The target is COX assembly mitochondrial protein from Triparma laevis, possibly a single domain of it: MSSAADRKDTGRDGRLNYSNQAEHALRKELSEIAKTACKENSVALGDCARKEGILVVFKCRKEKDALNSCLNVFTNEKAFEEYKQKRALELSQK

The binder is a nanobody, and this starting design is the first baseline: EVQLVESGGGVVQPGGSLRLSCVASRITFTSFFTAWYRQTPGNQRDWLATISSGGTRFYADSVKGRFTVSRDNAKNTVYLQMNSLRPEDTALYYCRDLEYDYWGQGTLVTVSS

Here is the predicted structure of the unmutated complex.
């Protein structure tokens, strides 16, 4: 993965501030990792959707909730802020 | 090619602890993400935890607070520390390279009286 996170600064509340381009790249990195990690939940939802057809909204809620819960672990604001901080440490150690 | 080898599985009583290791070969860059999964017979593999090369850690709600993933880059090893083990944690545990989508062979953890 290429990184646009080479520029950074630390905000006054202790959070790191990145350029808009760097933040979008980091959010994309987390989104791709989330998709890979949660693939089995995505397959389960897809299987349910094929079985239930147009009733997917009503019949596959558990599968949808499981997938969304898995994805949210990677993409919530707390996760993103920690990821930004750890990326800054990686760059400083190179 | 990347080769992943898990170790550290075994039999433990409820409430006990185990530390699993995943040793990787042929990894030469820091962009690598490693994850732990477990699988019981008849079920799909369940994601448990992920760690980035920089040490960012992610946990499934089912294991948060009990399991800790960690990384020793000098040894090219990722660990899963499992505490407060329960019978329902009995499973085959796998590590997985999320970048290249390789799996290890698995290490069996049995939690029983």
């Amino acid at each position: 993965m290429s990184s646009a996170a080479d520029r950074k600064d630390t905000g006054r509340d202790g959070r790191l501030n990145y350029s808009n381009q760097a933040e979008h790249a980091l959010r994309k990195e987390l989104s791709e990792i989330a998709k890979t990690a949660c693939k089995e939940n995505s397959v389960a939802l897809g299987d349910c959707a094929r079985k239930e057809g147009i009733l997917v909204v009503f019949k596959c809620r558990k599968e949808k909730d499981a997938l969304n819960s898995c994805l949210n672990v990677f993409t919530n604001e707390k996760a993103f802020e920690e990821y930004k901080q750890k990326r800054a440490l990686e760059l400083s150690q190179k | 090619e990347v080769q992943l080898v898990e170790s550290g599985g075994g039999v433990v009583q409820p409430g006990g602890s185990l530390r699993l290791s995943c040793v990787a070969s042929r990894i030469t860059f820091t962009s690598f993400f490693t994850a732990w999964y477990r699988q019981t017979p008849g079920n799909q593999r369940d994601w448990l935890a992920t760690i980035s090369s920089g040490g960012t850690r992610f946990y499934a709600d089912s294991v948060k607070g009990r399991f800790t993933v960690s990384r020793d880059n000098a040894k090219n090893t990722v660990y899963l520390q499992m505490n407060s083990l329960r019978p329902e944690d009995t499973a085959l545990y796998y590590c997985r390279d999320l970048e290249y989508d390789y799996w290890g062979q698995g290490t069996l953890v049995t939690v029983s009286s």

Structures here are modelled, and every gain, loss or flat result is a computed estimate, not a laboratory measurement. Residues are numbered sequentially along each chain.

## Variant 1: L98K

L98K, a substitution in CDR3, was far less likely to bind, by the model, so the baseline stayed as it was. In the baseline, the binder's Leu98 lay against Ile33, Thr36 and Ala37 of the target. The model could not place Lys98 with confidence, so no replacement contacts can be read. A likely reason is that lysine brings a positive charge to a spot where leucine had met mostly nonpolar side chains.

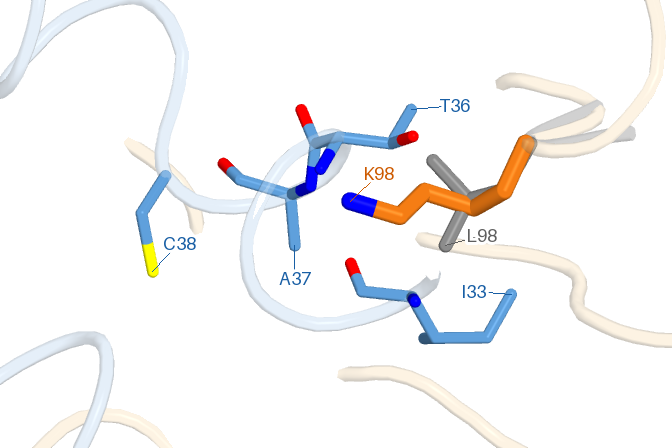
L98K laid onto the earlier design's pose, with the old side chain in gray, the new one in orange and the target's Ile33, Thr36, Ala37 and Cys38 in blue. In every panel, a dashed line is a polar contact in that particular model; some don't hold up in repeat predictions, and the text doesn't count them.

## Variant 2: S53H + G55D

S53H + G55D changed two CDR2 positions and came out less likely to bind, by the model; the baseline was kept. Ser53 had hydrogen-bonded to the target's Glu90, while Gly55 only grazed Lys86. Neither new side chain was placed reliably. Losing the serine's hydrogen bond may have contributed, but the two substitutions were made together and their effects can't be separated.

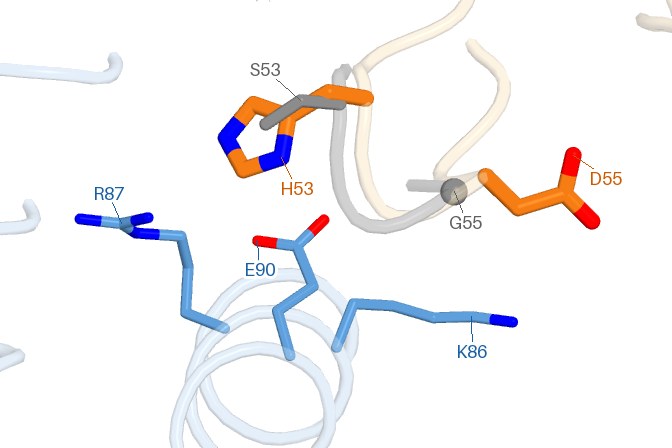
Close-up of S53H + G55D, with the target's Lys86, Arg87 and Glu90.

## Variant 3: S31F

S31F, in CDR1, was less likely to bind, by the model, and was not carried forward. Ser31 had no lasting contact with the target, and the position of Phe31 was uncertain. The substitution swaps a small polar side chain for a large aromatic one, but the contacts don't explain the drop.

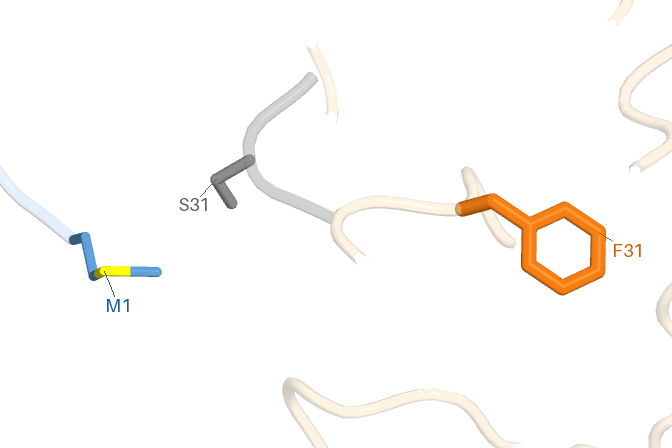
S31F laid onto the earlier design's pose, with the target's Met1.

## Variant 4: Y59K

With Y59K, in CDR2, the design became more likely to bind, by the model, and Lys59 entered the baseline. The contacts offer no explanation: Tyr59 had only brushed the target's Val73, and Lys59 did the same. A change at the margin of an interface can shift a prediction without leaving a visible cause.

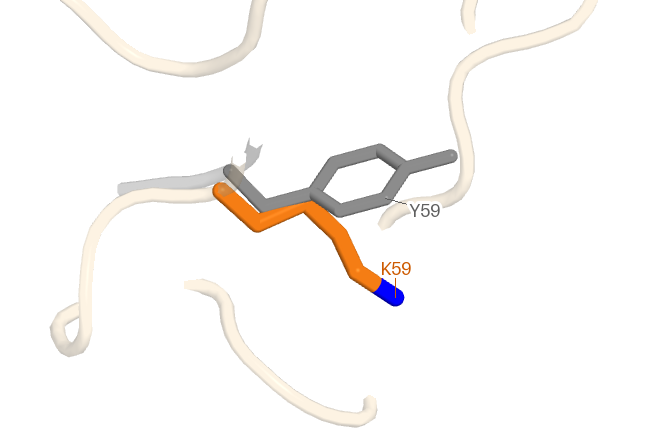
Close-up of Y59K, with no target residue near enough to be drawn.

## Variant 5: G54N

G54N, in CDR2, was far less likely to bind, by the model, and the baseline kept its glycine. Gly54 had sat at the edge of Lys86 and Glu90 on the target, touching both only lightly. Asn54 had no dependable placement. Glycine has no side chain, so crowding from the added asparagine is a plausible cause in this setting.

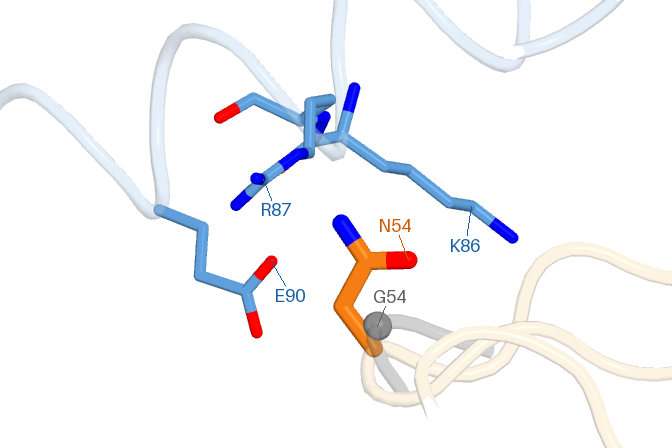
G54N laid onto the earlier design's pose, with the target's Lys86, Arg87 and Glu90.

## Variant 6: S52F + G54N

S52F + G54N, both in CDR2, was also far less likely to bind, by the model, leaving the baseline unchanged. Ser52 had made slight contact with the target's Tyr83, and Gly54 with Lys86 and Glu90. The model was unsure where either new side chain went. G54N had already done badly alone on this same baseline, so all that can be said of Phe52 is that it did not rescue the asparagine.

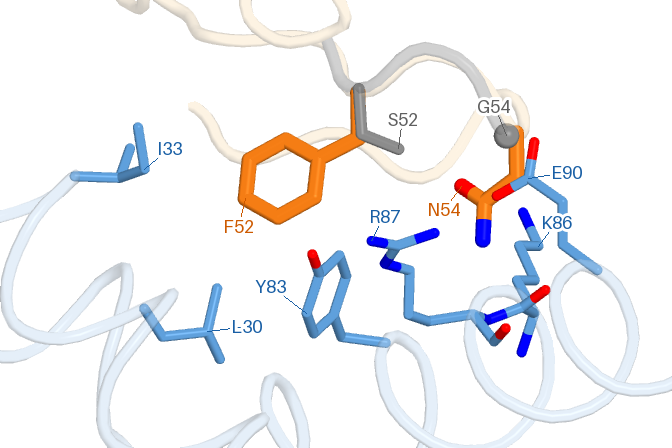
S52F + G54N laid onto the earlier design's pose, with the target's Leu30, Ile33, Tyr83, Lys86, Arg87 and Glu90.

## Variant 7: S52A + S53K + F58W + K59Y

S52A + S53K + F58W + K59Y rewrote much of CDR2 and was more likely to bind, by the model. All four substitutions joined the baseline, the last restoring the original Tyr59. Trp58 kept Phe58's contacts with the target's Leu30, Val73 and Phe74, but met Tyr83 instead of Ala79. The other three positions still made only light contact: Ala52 with Tyr83, Lys53 with Glu90 and Tyr59 with Val73. Lysine's positive charge near Glu90 may have helped, though no single substitution can be credited.

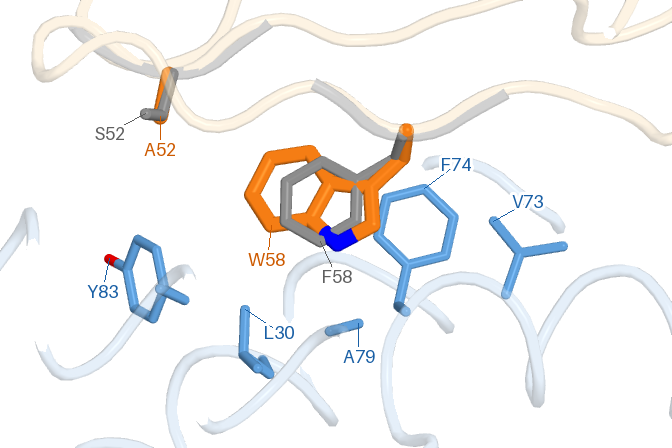
Close-up of F58W and S52A, with the target's Leu30, Val73, Phe74, Ala79 and Tyr83.

## Variant 8: F33Y + W58F

F33Y + W58F, joining a CDR1 change to a CDR2 change, was far less likely to bind, by the model. The baseline therefore kept Phe33 and Trp58. Phe33 had rested on the target's Glu29, Ile33 and Tyr83, and Trp58 on Leu30, Val73, Phe74 and Tyr83. Neither replacement settled into a trustworthy position. Tyrosine adds a polar hydroxyl to phenylalanine's ring, which may have been unwelcome at position 33, but this pair does not isolate that effect.

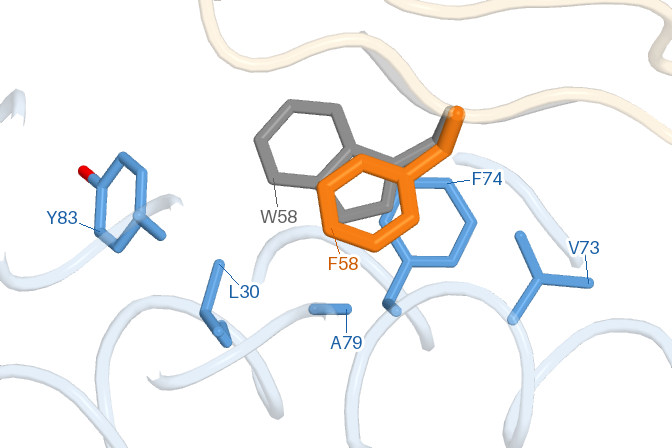
W58F laid onto the earlier design's pose, with the target's Leu30, Val73, Phe74, Ala79 and Tyr83.

## Variant 9: G54Y + G55A

G54Y + G55A replaced two neighboring glycines in CDR2 and was far less likely to bind, by the model; both glycines stayed in the baseline. They had touched the target lightly, Gly54 at Lys86 and Glu90, Gly55 at Lys86 alone. The new side chains could not be located with confidence. Added bulk is a reasonable suspect, especially the large tyrosine, but the pair can't show which change mattered.

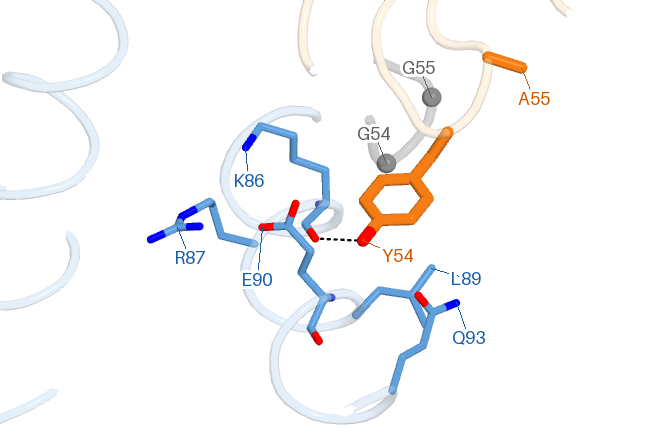
Close-up of G54Y + G55A, with the target's Lys86, Arg87, Leu89, Glu90 and Gln93.

## Variant 10: L98Y

L98Y, in CDR3, was far less likely to bind, by the model, so Leu98 remained. It still lay against Ile33, Thr36 and Ala37 of the target, and Tyr98 found no well-supported place there. Tyrosine is larger than leucine and carries a polar hydroxyl; either difference could account for the loss.

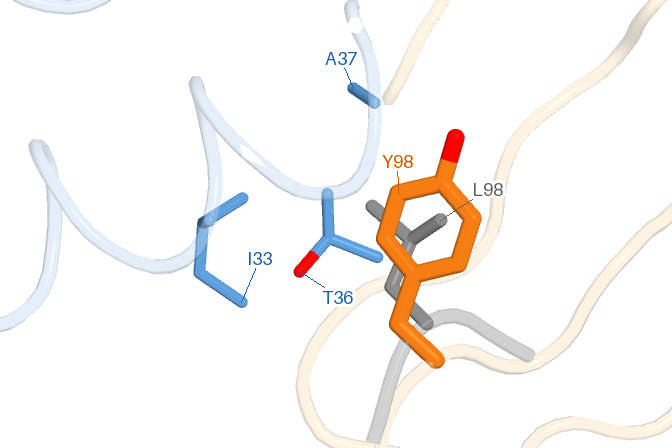
L98Y laid onto the earlier design's pose, with the target's Ile33, Thr36 and Ala37.

## Variant 11: G54N + W58F

G54N + W58F, both in CDR2, was more likely to bind, by the model, and became the baseline. Asn54 now lay against the target's Tyr83 and Lys86, where Gly54 had made only passing contact with Lys86 and Glu90. Phe58 gave up Trp58's contact with Tyr83 but kept Leu30, Val73 and Phe74. The firmer contacts at position 54 may have helped, though the two changes came together. G54N had failed earlier, when positions 52, 53 and 59 were Ser, Ser and Lys rather than Ala, Lys and Tyr, so its effect appears to depend on its neighbors.

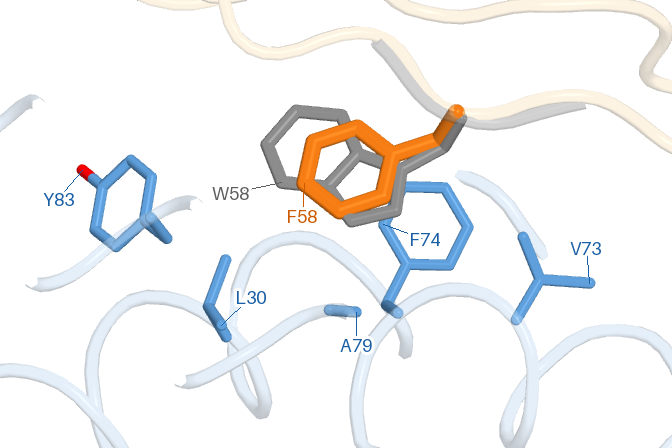
Close-up of W58F, with the target's Leu30, Val73, Phe74, Ala79 and Tyr83.

## Variant 12: A52F + N54W

A52F + N54W put two aromatic residues into CDR2 and was more likely to bind, by the model; both were carried forward. Ala52 had only skimmed Tyr83, whereas Phe52 settled against the target's Val73, Ala79 and Glu82. Trp54 exchanged Asn54's contacts with Tyr83 and Lys86 for Glu82, Gln85 and Lys86, and its backbone hydrogen-bonded to Glu82.

The binder also shifted. Phe32 gained contact with Lys86, and Gln44 with Val43 and Ala44, while Tyr37 lost packing against Ala37, and Trp47 and Thr50 lost Phe74. The larger nonpolar surfaces at 52 and 54 probably helped, but the shift and the pairing prevent dividing the credit.

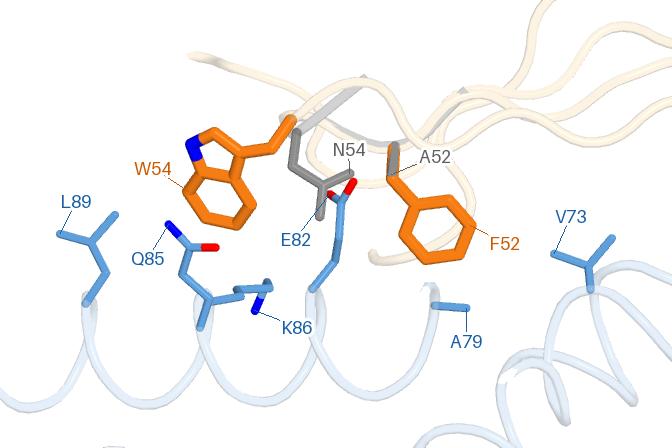
A52F + N54W, with the old binder laid onto the new pose and the target's Val73, Ala79, Glu82, Gln85, Lys86 and Leu89.

## Variant 13: W54S + T56H + L98I + D101H

W54S + T56H + L98I + D101H, spread over CDR2 and CDR3, was far less likely to bind, by the model, and the baseline stood. Trp54 had covered the target's Glu82, Gln85 and Lys86. Thr56 had hydrogen-bonded to Glu82 through both backbone and side chain, Leu98 had sat on Ala37 and Phe74, and Asp101 had just reached Thr36. None of the four replacements was placed with certainty. Serine offers far less surface than tryptophan, one possible cause among several.

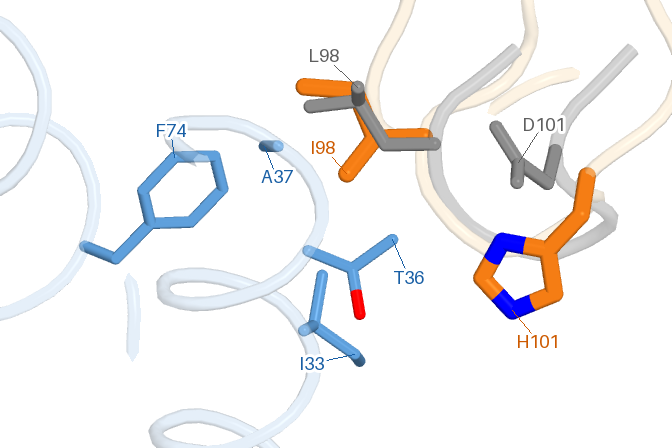
Close-up of L98I and D101H, with the target's Ile33, Thr36, Ala37 and Phe74.

## Variant 14: F52Y + W54N + G55H + L98F

F52Y + W54N + G55H + L98F, again across CDR2 and CDR3, was far less likely to bind, by the model, so none was kept. It altered Phe52, which touched the target's Val73, Ala79 and Glu82; Trp54, on Glu82, Gln85 and Lys86; Gly55, whose backbone hydrogen-bonded to Glu82; and Leu98, on Ala37 and Phe74. The new arrangement was unresolved. Losing tryptophan's broad surface may have hurt, but four simultaneous changes leave the cause open.

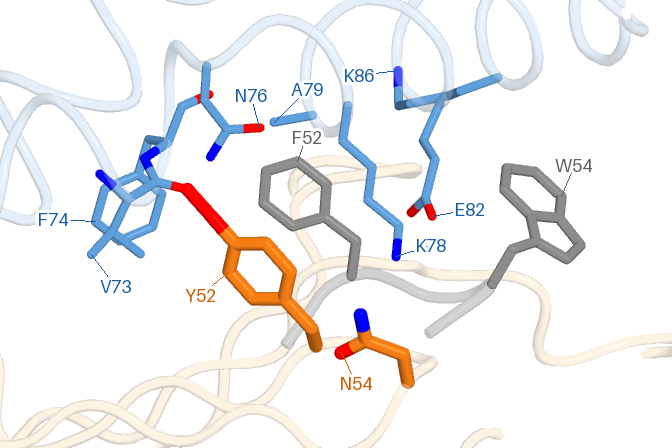
Close-up of F52Y and W54N, with the target's Val73, Phe74, Asn76, Lys78, Ala79, Glu82 and Lys86.

## Variant 15: F33Y

F33Y, a lone substitution in CDR1, was far less likely to bind, by the model, and Phe33 stayed in the baseline. Here the new contacts can be read. Phe33 had lain against the target's Tyr83 and Lys86; Tyr33 met Ile33 instead, and the binder shifted. Gln44 lost Val43 and Ala44, and the backbone of Arg45 lost its hydrogen bond to Glu40. The added hydroxyl is the only chemical difference, so its polarity or small extra size probably disturbed the fit.

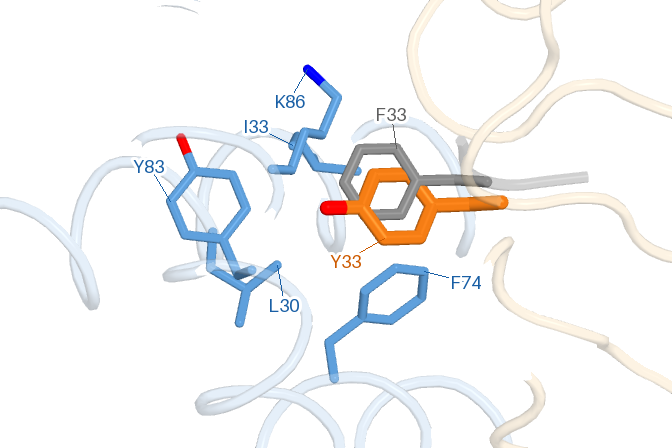
Close-up of F33Y, with the target's Leu30, Ile33, Phe74, Tyr83 and Lys86.

## Variant 16: T30G + W54N

T30G + W54N, in CDR1 and CDR2, was far less likely to bind, by the model; the baseline was unchanged. Thr30 had no stable contact with the target, while Trp54 covered Glu82, Gln85 and Lys86. Neither new residue had a clear position. The loss of tryptophan's surface is the more visible candidate, though the pair does not prove it.

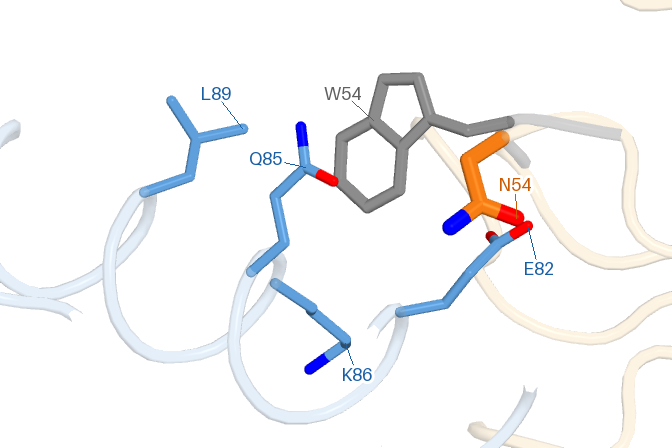
W54N laid onto the earlier design's pose, with the target's Glu82, Gln85, Lys86 and Leu89.

## Variant 17: W54L + T56W

W54L + T56W, both in CDR2, was far less likely to bind, by the model, and was dropped. Trp54 had its contacts with the target's Glu82, Gln85 and Lys86, and Thr56 its hydrogen bonds to Glu82. The replacements' positions remained doubtful. Leucine is nonpolar but smaller than tryptophan, and tryptophan is much bulkier than threonine, so both sites may have been mismatched in size.

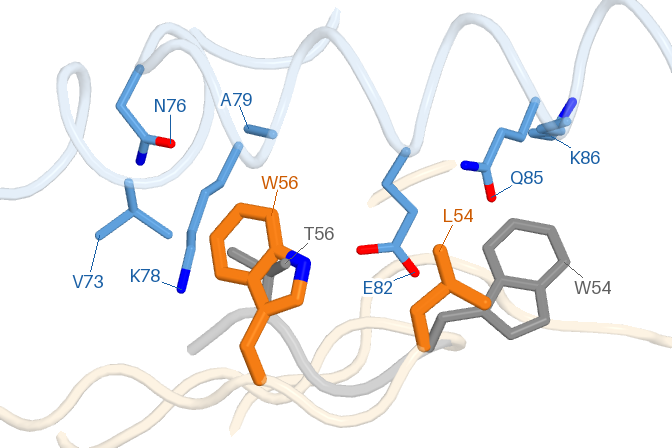
Close-up of W54L + T56W, with the target's Val73, Asn76, Lys78, Ala79, Glu82, Gln85 and Lys86.

## Variant 18: F32N + F52E + F58M + L98Y

F32N + F52E + F58M + L98Y touched all three CDRs and was far less likely to bind, by the model, so the baseline held. Phe32 had contacted the target's Lys86; Phe52, Val73, Ala79 and Glu82; Phe58, Val73, Asn76 and Ala79; and Leu98, Ala37 and Phe74. No replacement contact could be trusted. Glu52 would bring a negative charge toward the target's own Glu82, a plausible penalty, but its share of the loss is unknown.

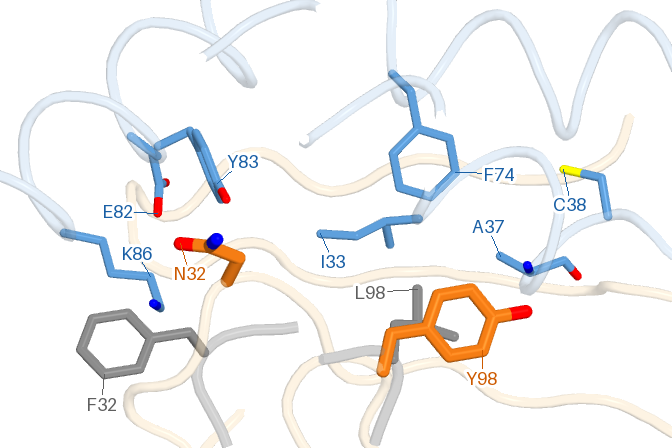
L98Y and F32N laid onto the earlier design's pose, with the target's Ile33, Ala37, Cys38, Phe74, Glu82, Tyr83 and Lys86.

## Variant 19: L98Q

L98Q, in CDR3, was far less likely to bind, by the model, and Leu98 was retained. Gln98 still touched the target's Ala37 and Phe74, as leucine had. Nearby, Arg96 gained a side-chain hydrogen bond to the backbone of Ala37 and a salt bridge with Glu40. In exchange, Arg45 lost its packing and backbone hydrogen bond at Glu40, and the backbone of Trp47 lost its hydrogen bond to Asn41. Glutamine's polar side chain probably suits this nonpolar contact poorly, even with the new salt bridge nearby.

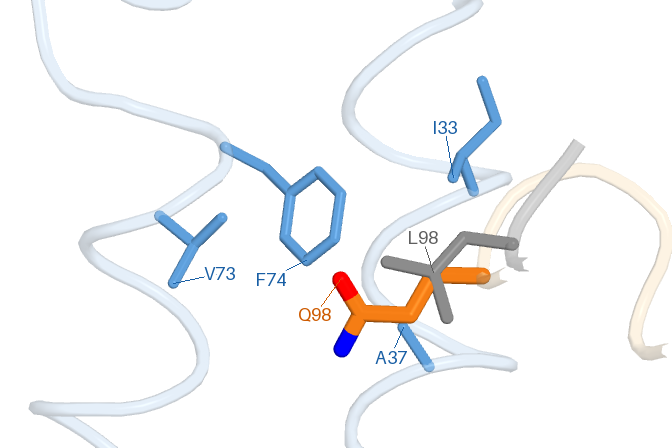
Close-up of L98Q, with the target's Ile33, Ala37, Val73 and Phe74.

## The final design

The best design was the baseline set by A52F + N54W. It differs from the start by S52F, S53K and G54W, and was far more likely to bind than the start, by the model, with moderate confidence in its interface: EVQLVESGGGVVQPGGSLRLSCVASRITFTSFFTAWYRQTPGNQRDWLATIFKWGTRFYADSVKGRFTVSRDNAKNTVYLQMNSLRPEDTALYYCRDLEYDYWGQGTLVTVSS

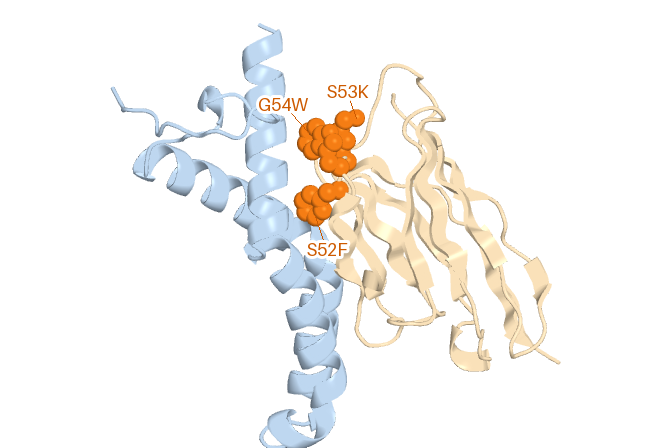
The whole final complex, with the target in pale blue, the binder in pale orange and the side chains that differ from the start as orange spheres.

## What this target wants from a binder

The predictions favor a mostly nonpolar, partly aromatic surface against the target's helices, with polar contacts around it. The clearest requirement is leucine at position 98. Lysine, tyrosine and glutamine each failed there alone, while isoleucine and phenylalanine failed only in combinations, so they are less firmly excluded. Phenylalanine at 33 is also favored, since adding just a hydroxyl was costly.

In CDR2, the best combination has Phe52 against Val73 and Ala79, and Trp54 across Glu82, Gln85 and Lys86. Smaller or more polar replacements for Trp54 all did badly, but always alongside other changes. Context matters here: asparagine at 54 hurt in one setting and was part of a gain in another. At 58, both phenylalanine and tryptophan appeared in improved designs, which suggests a large aromatic residue is suitable. Position 59 accepted lysine or tyrosine.

Around Glu82, the model favors keeping Gly55 and Thr56, whose hydrogen bonds accompany the best design, although their replacements were never tested alone. Lys53 belongs to the same stretch and also forms a backbone hydrogen bond to Glu82. In the framework, Arg45 pairs with Glu40, and Trp47 lies against Ser69, Cys70 and Val73; neither was varied, so their importance is inferred from contacts alone.

The predictions advise against placing charge or extra polarity at 98, a hydroxyl at 33, or a bulky aromatic at 31, where the reason is unclear. A negative charge at 52, facing Glu82, also looks risky, though it was tested only in company.